Engineer: The target is Death domain-containing protein, from Cyanophyceae; the chain shown may be one domain of it.
Target sequence: MNGKKYNGWNNYETWLTALWIDNEYSSYQYRCELVEEVKEEHEDEDKRENCLASSLKNWIESQNPITESTSLFTDLLNSALSEVDWQEIAENFLTE
Starting minibinder: SDEEKAEDLLFQMRAALRHFAHIDDPEEKAAAAELGELVEEQAEKLPAADFIKFLKEGSELRKEKLPPSEIGERLKKLLAQ

Predicted structure:
Amino acid sequence: MNGKKYNGWNNYETWLTALWIDNEYSSYQYRCELVEEVKEEHEDEDKRENCLASSLKNWIESQNPITESTSLFTDLLNSALSEVDWQEIAENFLTE
Amino acid sequence: SDEEKAEDLLFQMRAALRHFAHIDDPEEKAAAAELGELVEEQAEKLPAADFIKFLKEGSELRKEKLPPSEIGERLKKLLAQ
């Protein structure tokens, strides 16, 4: 995809997802815990990023309340979720 | 309470300002920093009810996907009323 950035992020969906994680104290606190966990488990930055990206994706997508029906809305939601660059979010959280 | 609501909205605005730090355009990056200073200044100056109104307007402007420079200008106009 051509890199049309949104507020310095790869795309709107990535920016929005990262903001929503940080927009609530409990979710912000939990992602900080995930960051510390991957730093403790791995010294290699690439492994840290890959692990954190996977953990963030699993955590956020597990909260999706719309998972068991096929519809216009679920198709649009899944399309938007597929645009989220979890690697970029992980890289950002690891360098804060 | 108004104080609790203001604290929640301020937390949200501070999160948005941290994420604006990724902006590459130097003018918009500077505008984001100026917006951060404005927000912290109003947190000290405004009663909670007025600060809530200020922060809610900031939230609506972010939903319109406006850049920091425009958000800042619109919030300054709100304060001038």

Analyst: Structures and outcomes here are all computed, not measured: a model scores each predicted interface, and the binding changes are read from that.

Engineer: The starting design is the incumbent, then. The first mutant carries H22→K and I23→S, neighbours in the loop after the binder's helix 1. H22 packs against the target's G8, W9 and N92 and hydrogen-bonds to N92; I23 packs against the target's N7. Predict the consequence for target engagement.

Analyst: Probably weaker engagement. The model no longer settles on a trustworthy placement for the binder, so there are no new contacts to read. Serine is smaller and more polar than isoleucine, which may cost the packing on N7, but the two substitutions come together and neither can be blamed alone. The incumbent stays.

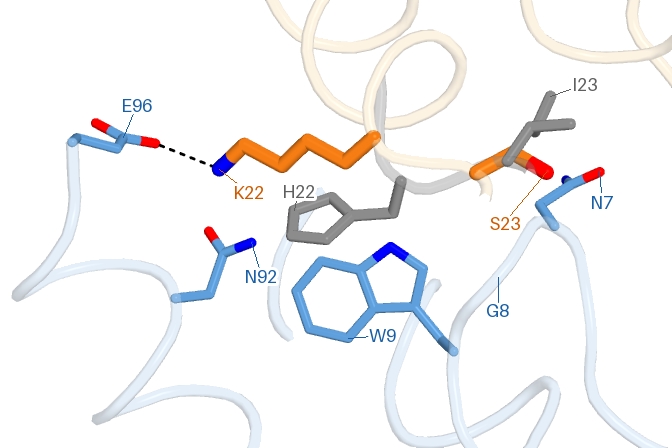
H22→K and I23→S, with the old side chains in gray, the new ones in orange and the target's N7, G8, W9, N92 and E96 in blue. Dashes in these pictures mark polar contacts in a single prediction; only those that persist from model to model count as bonds in the text.

Engineer: Next, Q12→N with I23→V. Q12 sits on helix 1 and packs against the target's N23; I23 is again the loop residue on N7. True or false: this pair would boost the binder's affinity for the target.

Analyst: False; predicted affinity goes down. Again the binder's position can't be modelled with confidence. Both new side chains are one carbon shorter than the old ones, so slightly lost reach is a possible reason, though the pair doesn't show which substitution matters. The incumbent is unchanged.

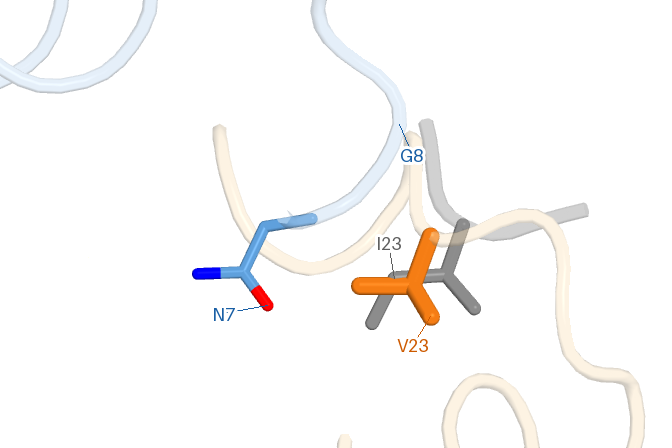
I23→V beside the target's N7 and G8.

Engineer: Now F20→W and K65→M. F20 is near the end of helix 1 and packs on the target's N7. K65 is in a loop following helix 3 and packs on the target's Y12. Is this mutant expected to bind with higher affinity?

Analyst: No; a decrease is expected. The prediction offers no reliable pose, so the fate of either contact is unknown. Tryptophan is bulkier than phenylalanine, and methionine lacks lysine's charge; either could be at fault. Nothing is carried forward.

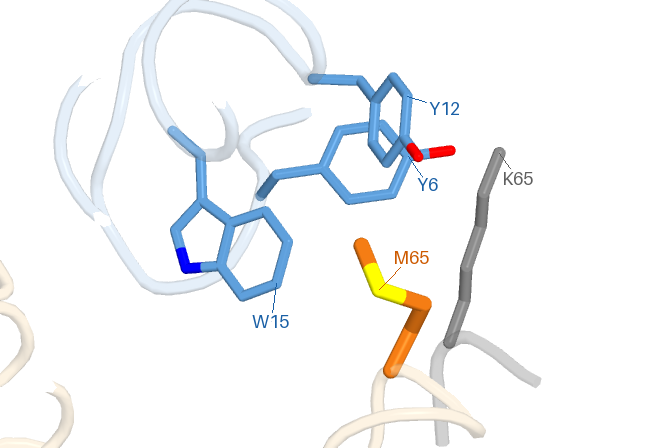
K65→M near the target's Y6, Y12 and W15.

Engineer: A single substitution: A16→T, on helix 1. A16 only grazes the target's L19. Categorise it: affinity-enhancing, affinity-reducing or affinity-neutral.

Analyst: Affinity-enhancing, by prediction, and A16→T joins the incumbent. T16 itself still only grazes L19. The visible differences lie elsewhere: the binder's R62, on helix 3, now packs against the target's W15 and L19, while H19 no longer packs on W9. The new R62 contacts may account for the gain, but the contacts don't show how T16 would bring them about.

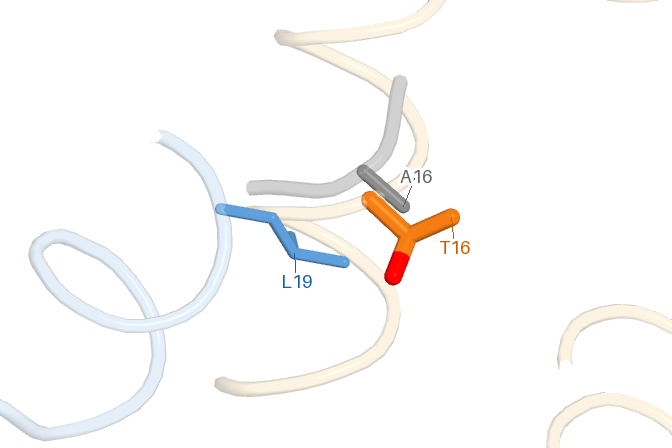
A16→T beside the target's L19.

Engineer: On that new incumbent, Q12→M and I23→F. Q12 still packs on the target's N23, and I23 on N7. Predict the consequence for target engagement.

Analyst: Probably much weaker engagement. The modelled complex loses any dependable arrangement. Methionine gives up glutamine's polar end next to a polar asparagine, and phenylalanine is larger than isoleucine; both are plausible problems, and the pair doesn't separate them. The incumbent keeps Q12 and I23.

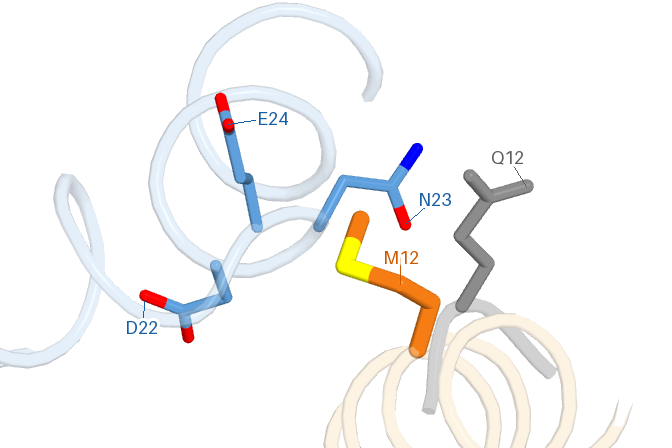
Q12→M laid onto the earlier design's pose, with the target's D22, N23 and E24.

Engineer: Then A15→I with K65→R. A15 is on helix 1 and packs on the target's D22. K65 now touches both Y6 and Y12 of the target. True or false: this mutant gains affinity.

Analyst: False; predicted affinity falls sharply. No pose can be relied on. Isoleucine is much bulkier than alanine and nonpolar, an awkward neighbour for a charged aspartate, so it is a reasonable suspect. Arginine at least keeps lysine's positive charge, but its share of the loss can't be ruled out. The incumbent stands.

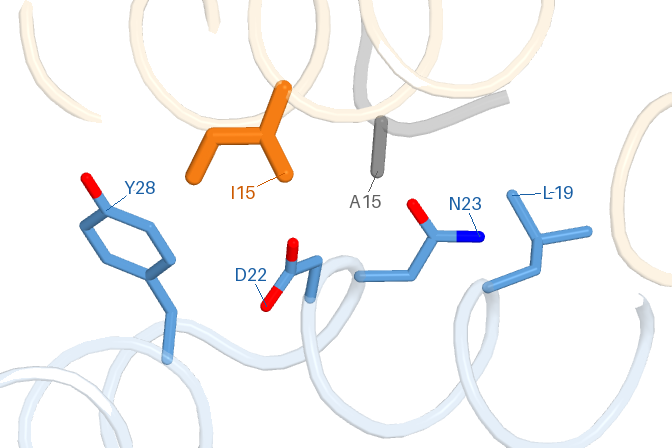
A15→I near the target's L19, D22, N23 and Y28.

Engineer: K65→D, by itself. The lysine packs on the target's Y6 and Y12. Is an increase in affinity expected?

Analyst: No; a large decrease is expected. This time the pose is readable. D65 makes a hydrogen bond to Y6 but no longer packs on either tyrosine. The binder's R62 also loses its packing on W15, while H19 regains W9. Aspartate is shorter than lysine and reverses its charge, so the likely reason is that one hydrogen bond doesn't replace the lost packing. K65 remains in the incumbent.

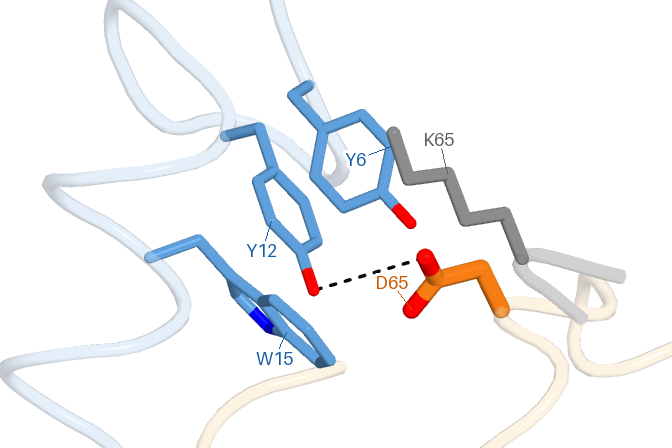
K65→D near the target's Y6, Y12 and W15.

Engineer: Here H22→K comes back, now with I52→V. H22 packs on the target's G8, W9 and N92 and hydrogen-bonds to N92. I52, on helix 3, has no steady contact with the target. Categorise the pair: enhancing, reducing or neutral?

Analyst: Strongly affinity-enhancing, by prediction; both substitutions enter the incumbent. K22 packs on G8 and W9, keeps a hydrogen bond to N92 and adds a salt bridge with the target's E88. Elsewhere, H19 now packs on W15. V52 still touches nothing steadily. Lysine's positive charge opposite a glutamate is the likeliest visible reason, but I52→V could contribute through the binder's own fold, so the credit stays shared.

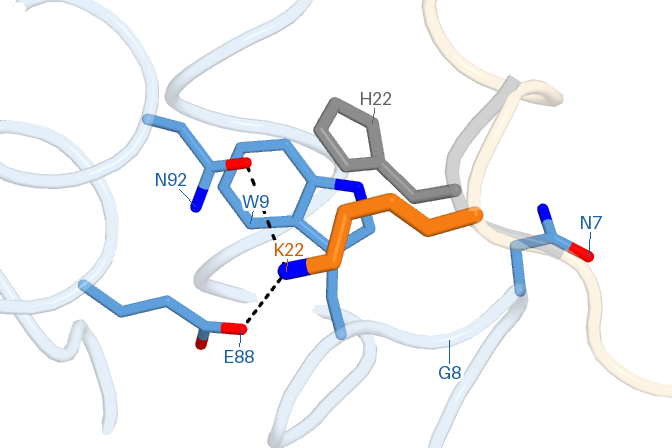
H22→K near the target's N7, G8, W9, E88 and N92.

Engineer: The next mutant has Q12→R and R62→M. Q12 packs on the target's N23; R62 packs on W15 and L19. What is the predicted consequence?

Analyst: Probably weaker engagement. R12 keeps N23 and gains a salt bridge with the target's E24, yet M62 has no steady contact at all. H19's backbone hydrogen bond moves from W15 to W9, and K22 loses its hydrogen bond to N92. The lost R62 packing probably outweighs the new salt bridge, though that is an inference from a double mutant. The incumbent holds.

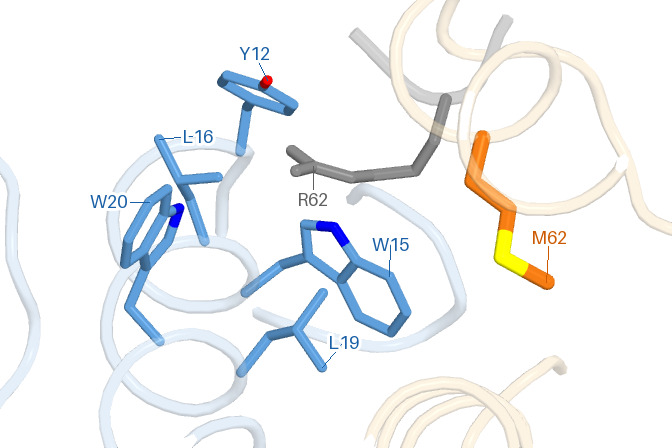
R62→M near the target's Y12, W15, L16, L19 and W20.

Engineer: F11→Y with A15→R, both on helix 1. F11 packs on the target's N23, E24 and Y25, and A15 on D22. True or false: the pair raises affinity.

Analyst: False; predicted affinity goes down by a wide margin. The model finds no placement it can support. Arginine could in principle attract D22, but it is far larger than alanine, and crowding is a plausible reason. Tyrosine adds a polar hydroxyl to the ring at position 11, which may matter too. Neither substitution is carried forward.

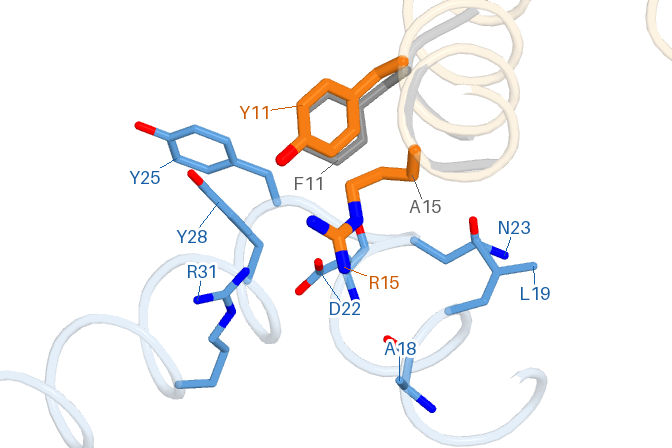
F11→Y and A15→R laid onto the earlier design's pose, with the target's A18, L19, D22, N23, Y25, Y28 and R31.

Engineer: Back to the loop: K22→M and I23→K. K22 packs on G8 and W9, with a salt bridge to E88 and a hydrogen bond to N92. I23 packs on N7 and shares a backbone-to-backbone hydrogen bond with it. Is an increase expected?

Analyst: No; a large decrease is expected. The interface can't be placed with confidence. Methionine can form neither the salt bridge nor a lysine-like hydrogen bond, and at position 23 a charged side chain replaces a nonpolar one. Both changes look unfavourable, but their shares can't be told apart. The incumbent is unaltered.

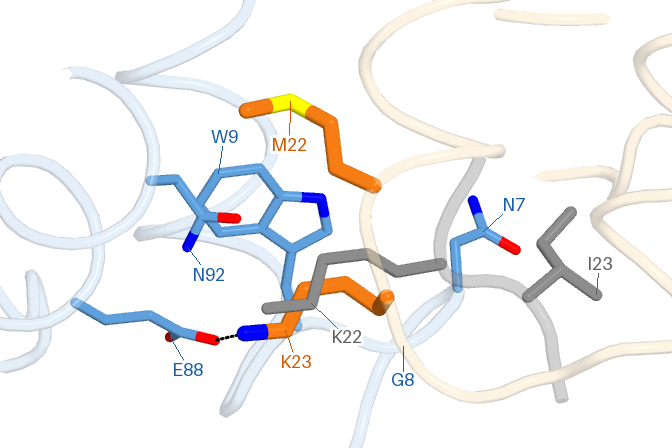
K22→M and I23→K near the target's N7, G8, W9, E88 and N92.

Engineer: K5→E on helix 1 and K63→A on helix 3. Neither lysine has a steady contact with the target. How would you categorise this one?

Analyst: Affinity-enhancing, by prediction, and both substitutions join the incumbent. E5 still makes no steady contact, and A63 only skims the target's Y12. The contacts don't explain the improvement, nor does the pair show which substitution supplies it.

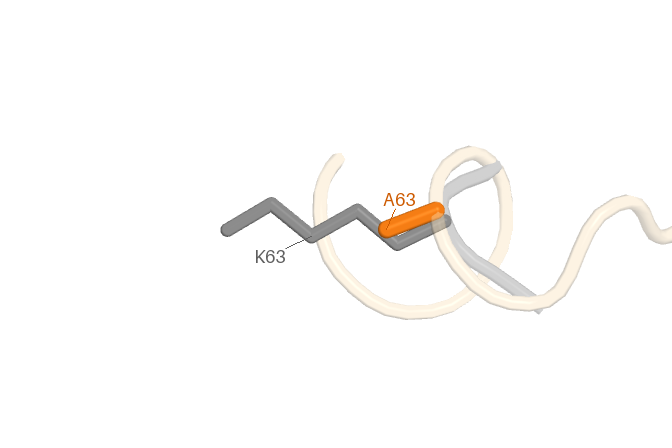
K63→A, where no target residue is close enough to be drawn.

Engineer: F11→M and R18→I, on helix 1. F11 now packs on the target's N23, E24, Y25 and Y28; R18 forms a salt bridge with D22. Predict the consequence for engagement.

Analyst: Probably much weaker engagement, with no credible pose predicted. Isoleucine has no charge to pair with D22, and methionine has no aromatic ring to offer among the tyrosines. Either loss could hurt, and the mutant combines them. The incumbent keeps F11 and R18.

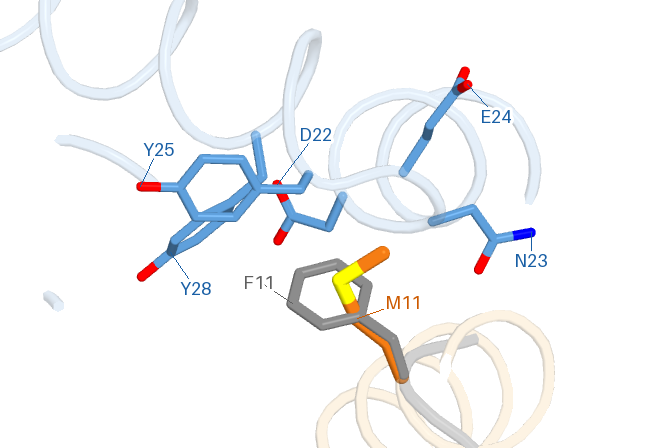
F11→M laid onto the earlier design's pose, with the target's D22, N23, E24, Y25 and Y28.

Engineer: F20→Q, alone. F20 packs on the target's N7 and W15. True or false: this boosts affinity.

Analyst: False; predicted affinity drops steeply. The predicted pose falls below what can be trusted. Because nothing else changes, the loss belongs to this substitution: glutamine is polar and has no ring, so it probably can't replace phenylalanine's nonpolar packing by W15. F20 stays.

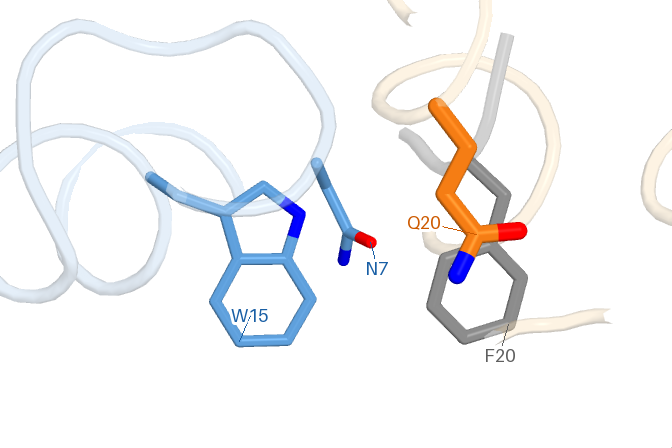
F20→Q beside the target's N7 and W15.

Engineer: F11→H with I23→Q. The phenylalanine covers the target's N23, E24, Y25 and Y28; the isoleucine packs on N7. Is higher affinity expected?

Analyst: No; a large decrease is expected, again without a usable pose. Histidine keeps an aromatic ring but is more polar than phenylalanine, and glutamine is more polar than isoleucine. Lost nonpolar character at one or both positions is the likely reason. The incumbent is kept.

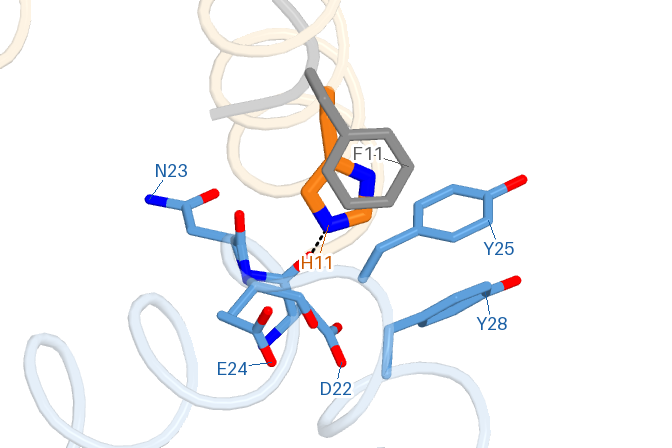
F11→H near the target's D22, N23, E24, Y25 and Y28.

Engineer: R62→Q, a single substitution on helix 3, where arginine packs on the target's W15 and L19. Enhancing, reducing or neutral?

Analyst: Strongly affinity-reducing, by prediction. Q62 still packs on W15 but loses L19. Around it, H19 loses both its packing on W15 and its backbone hydrogen bond to W15, and F20 comes away from W15 as well. K22 forms a salt bridge with E88, which evidently doesn't compensate. Glutamine is shorter than arginine and uncharged, so it probably holds this area less well. R62 remains.

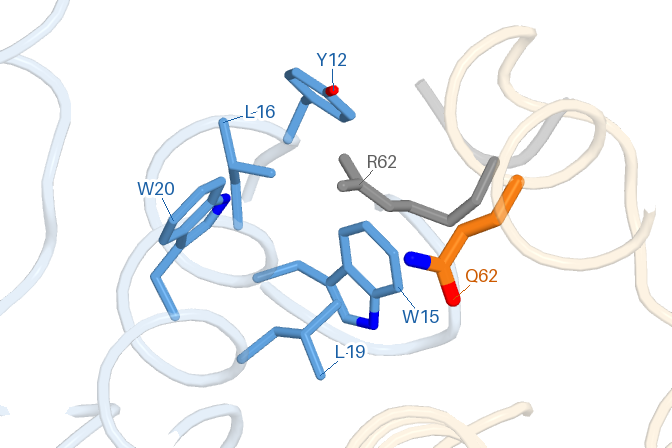
R62→Q near the target's Y12, W15, L16, L19 and W20.

Engineer: K65→W, alone. K65 packs on the target's Y12 in the incumbent. What is the predicted effect on engagement?

Analyst: Probably much weaker engagement. W65 makes only marginal contact with Y6 and Y12. R62 loses W15, K22 loses its hydrogen bond to N92, and H19's backbone hydrogen bond shifts from W15 to W9. The binder's R18 also comes near the target's R31, a like-charge pairing. Tryptophan's bulk may fit poorly here, despite the aromatic neighbours. The incumbent keeps its lysine.

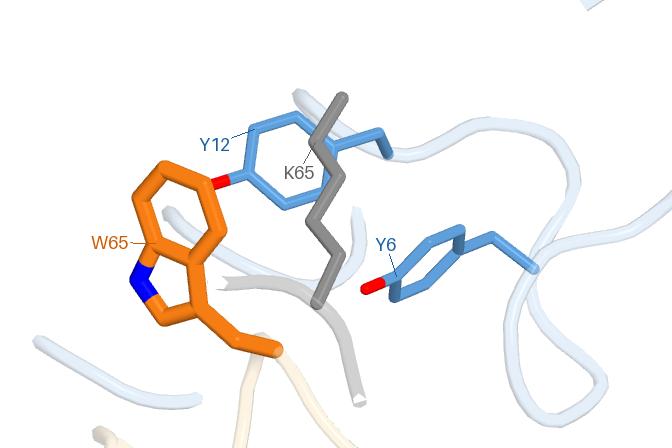
K65→W beside the target's Y6 and Y12.

Engineer: A15→S, alone, where alanine packs on the target's D22. True or false: affinity goes up.

Analyst: False; predicted affinity stays level. S15 still packs on D22, and its side chain adds hydrogen bonds to the backbone of D22 and to N23. Serine is small enough to fit, but the added hydrogen bonds bring no predicted gain, perhaps because they replace bonds to water. The incumbent retains A15.

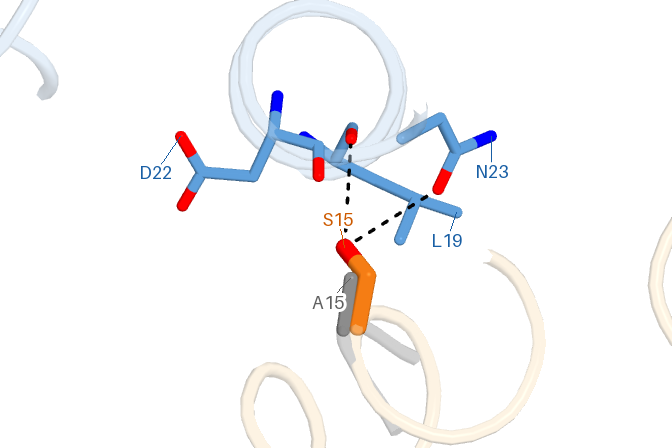
A15→S near the target's L19, D22 and N23.

Engineer: F11→V with R62→H. F11 packs on the target's N23, E24, Y25 and Y28; R62 packs on W15 and L19. Is an increase expected?

Analyst: No; a large decrease is expected, and no firm pose emerges. Valine is much smaller than phenylalanine, and histidine is shorter than arginine, so both probably cover less of the target. Their separate effects remain unknown. The incumbent survives.

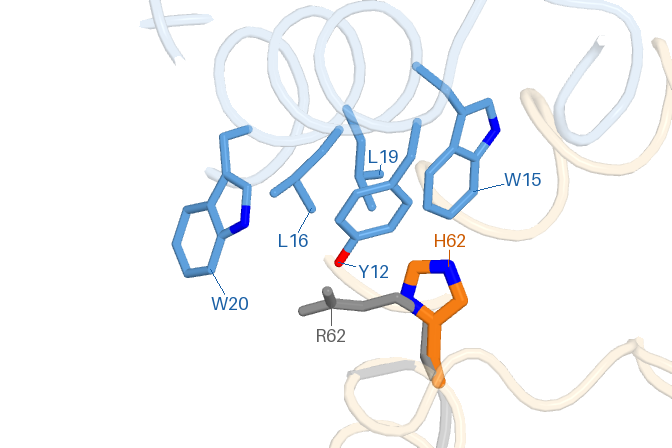
R62→H laid onto the earlier design's pose, with the target's Y12, W15, L16, L19 and W20.

Engineer: That ends the series. Which design is the overall best?

Analyst: The incumbent with K5→E, A16→T, H22→K, I52→V and K63→A. It is predicted to bind far better than the starting design, with a confidently modelled interface.
Final design: SDEEEAEDLLFQMRATLRHFAKIDDPEEKAAAAELGELVEEQAEKLPAADFVKFLKEGSELRAEKLPPSEIGERLKKLLAQ

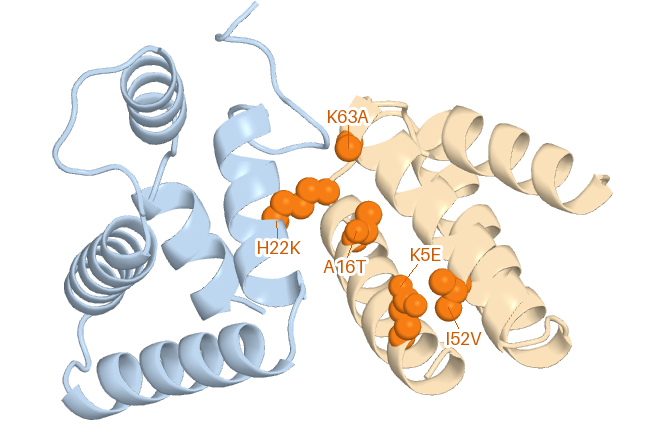
The whole final complex, with the target in pale blue, the binder in pale orange and the side chains that differ from the start as orange spheres.

Engineer: So what does this target want from a binder?

Analyst: The predictions favor a nonpolar, aromatic helix 1 face with charge placed around it. F11 covers N23, E24, Y25 and Y28, and Y, M, H and V all fare far worse there, though always with a partner substitution. F20 packs on N7 and W15. Its loss to Q is isolated; its loss to W is not.

Engineer: And the smaller or charged positions?

Analyst: Position 15 favors a small residue against D22: S matches A, while the mutants with I or R fall far behind. R18 supplies a positive charge for D22, though its only replacement came alongside F11→M. H19, never substituted, reaches W15, A18, L19 and D22. Q12 packs on N23, and no mutant changing it improves, even one that adds a salt bridge.

Engineer: What about the loops and helix 3?

Analyst: At 22, a lysine near G8 and N92 is favored, with doubt: it lost beside I23→S and won beside I52→V. Its salt bridge with E88 comes and goes, and is absent from the final model. I23 suits N7 better than anything tried, though every test there was paired. R62 should stay long and positively charged over W15 and L19; Q alone is costly. K65 should stay lysine by Y12, since D and W each fail alone.

Engineer: And what should a designer avoid?

Analyst: The predictions advise against trading helix 1's phenylalanines for polar or smaller side chains, crowding D22 with bulk, or counting on one new polar contact to repay lost packing. They also leave room for gains at positions with little or no target contact, such as 5, 16, 52 and 63, even where the contacts can't say why.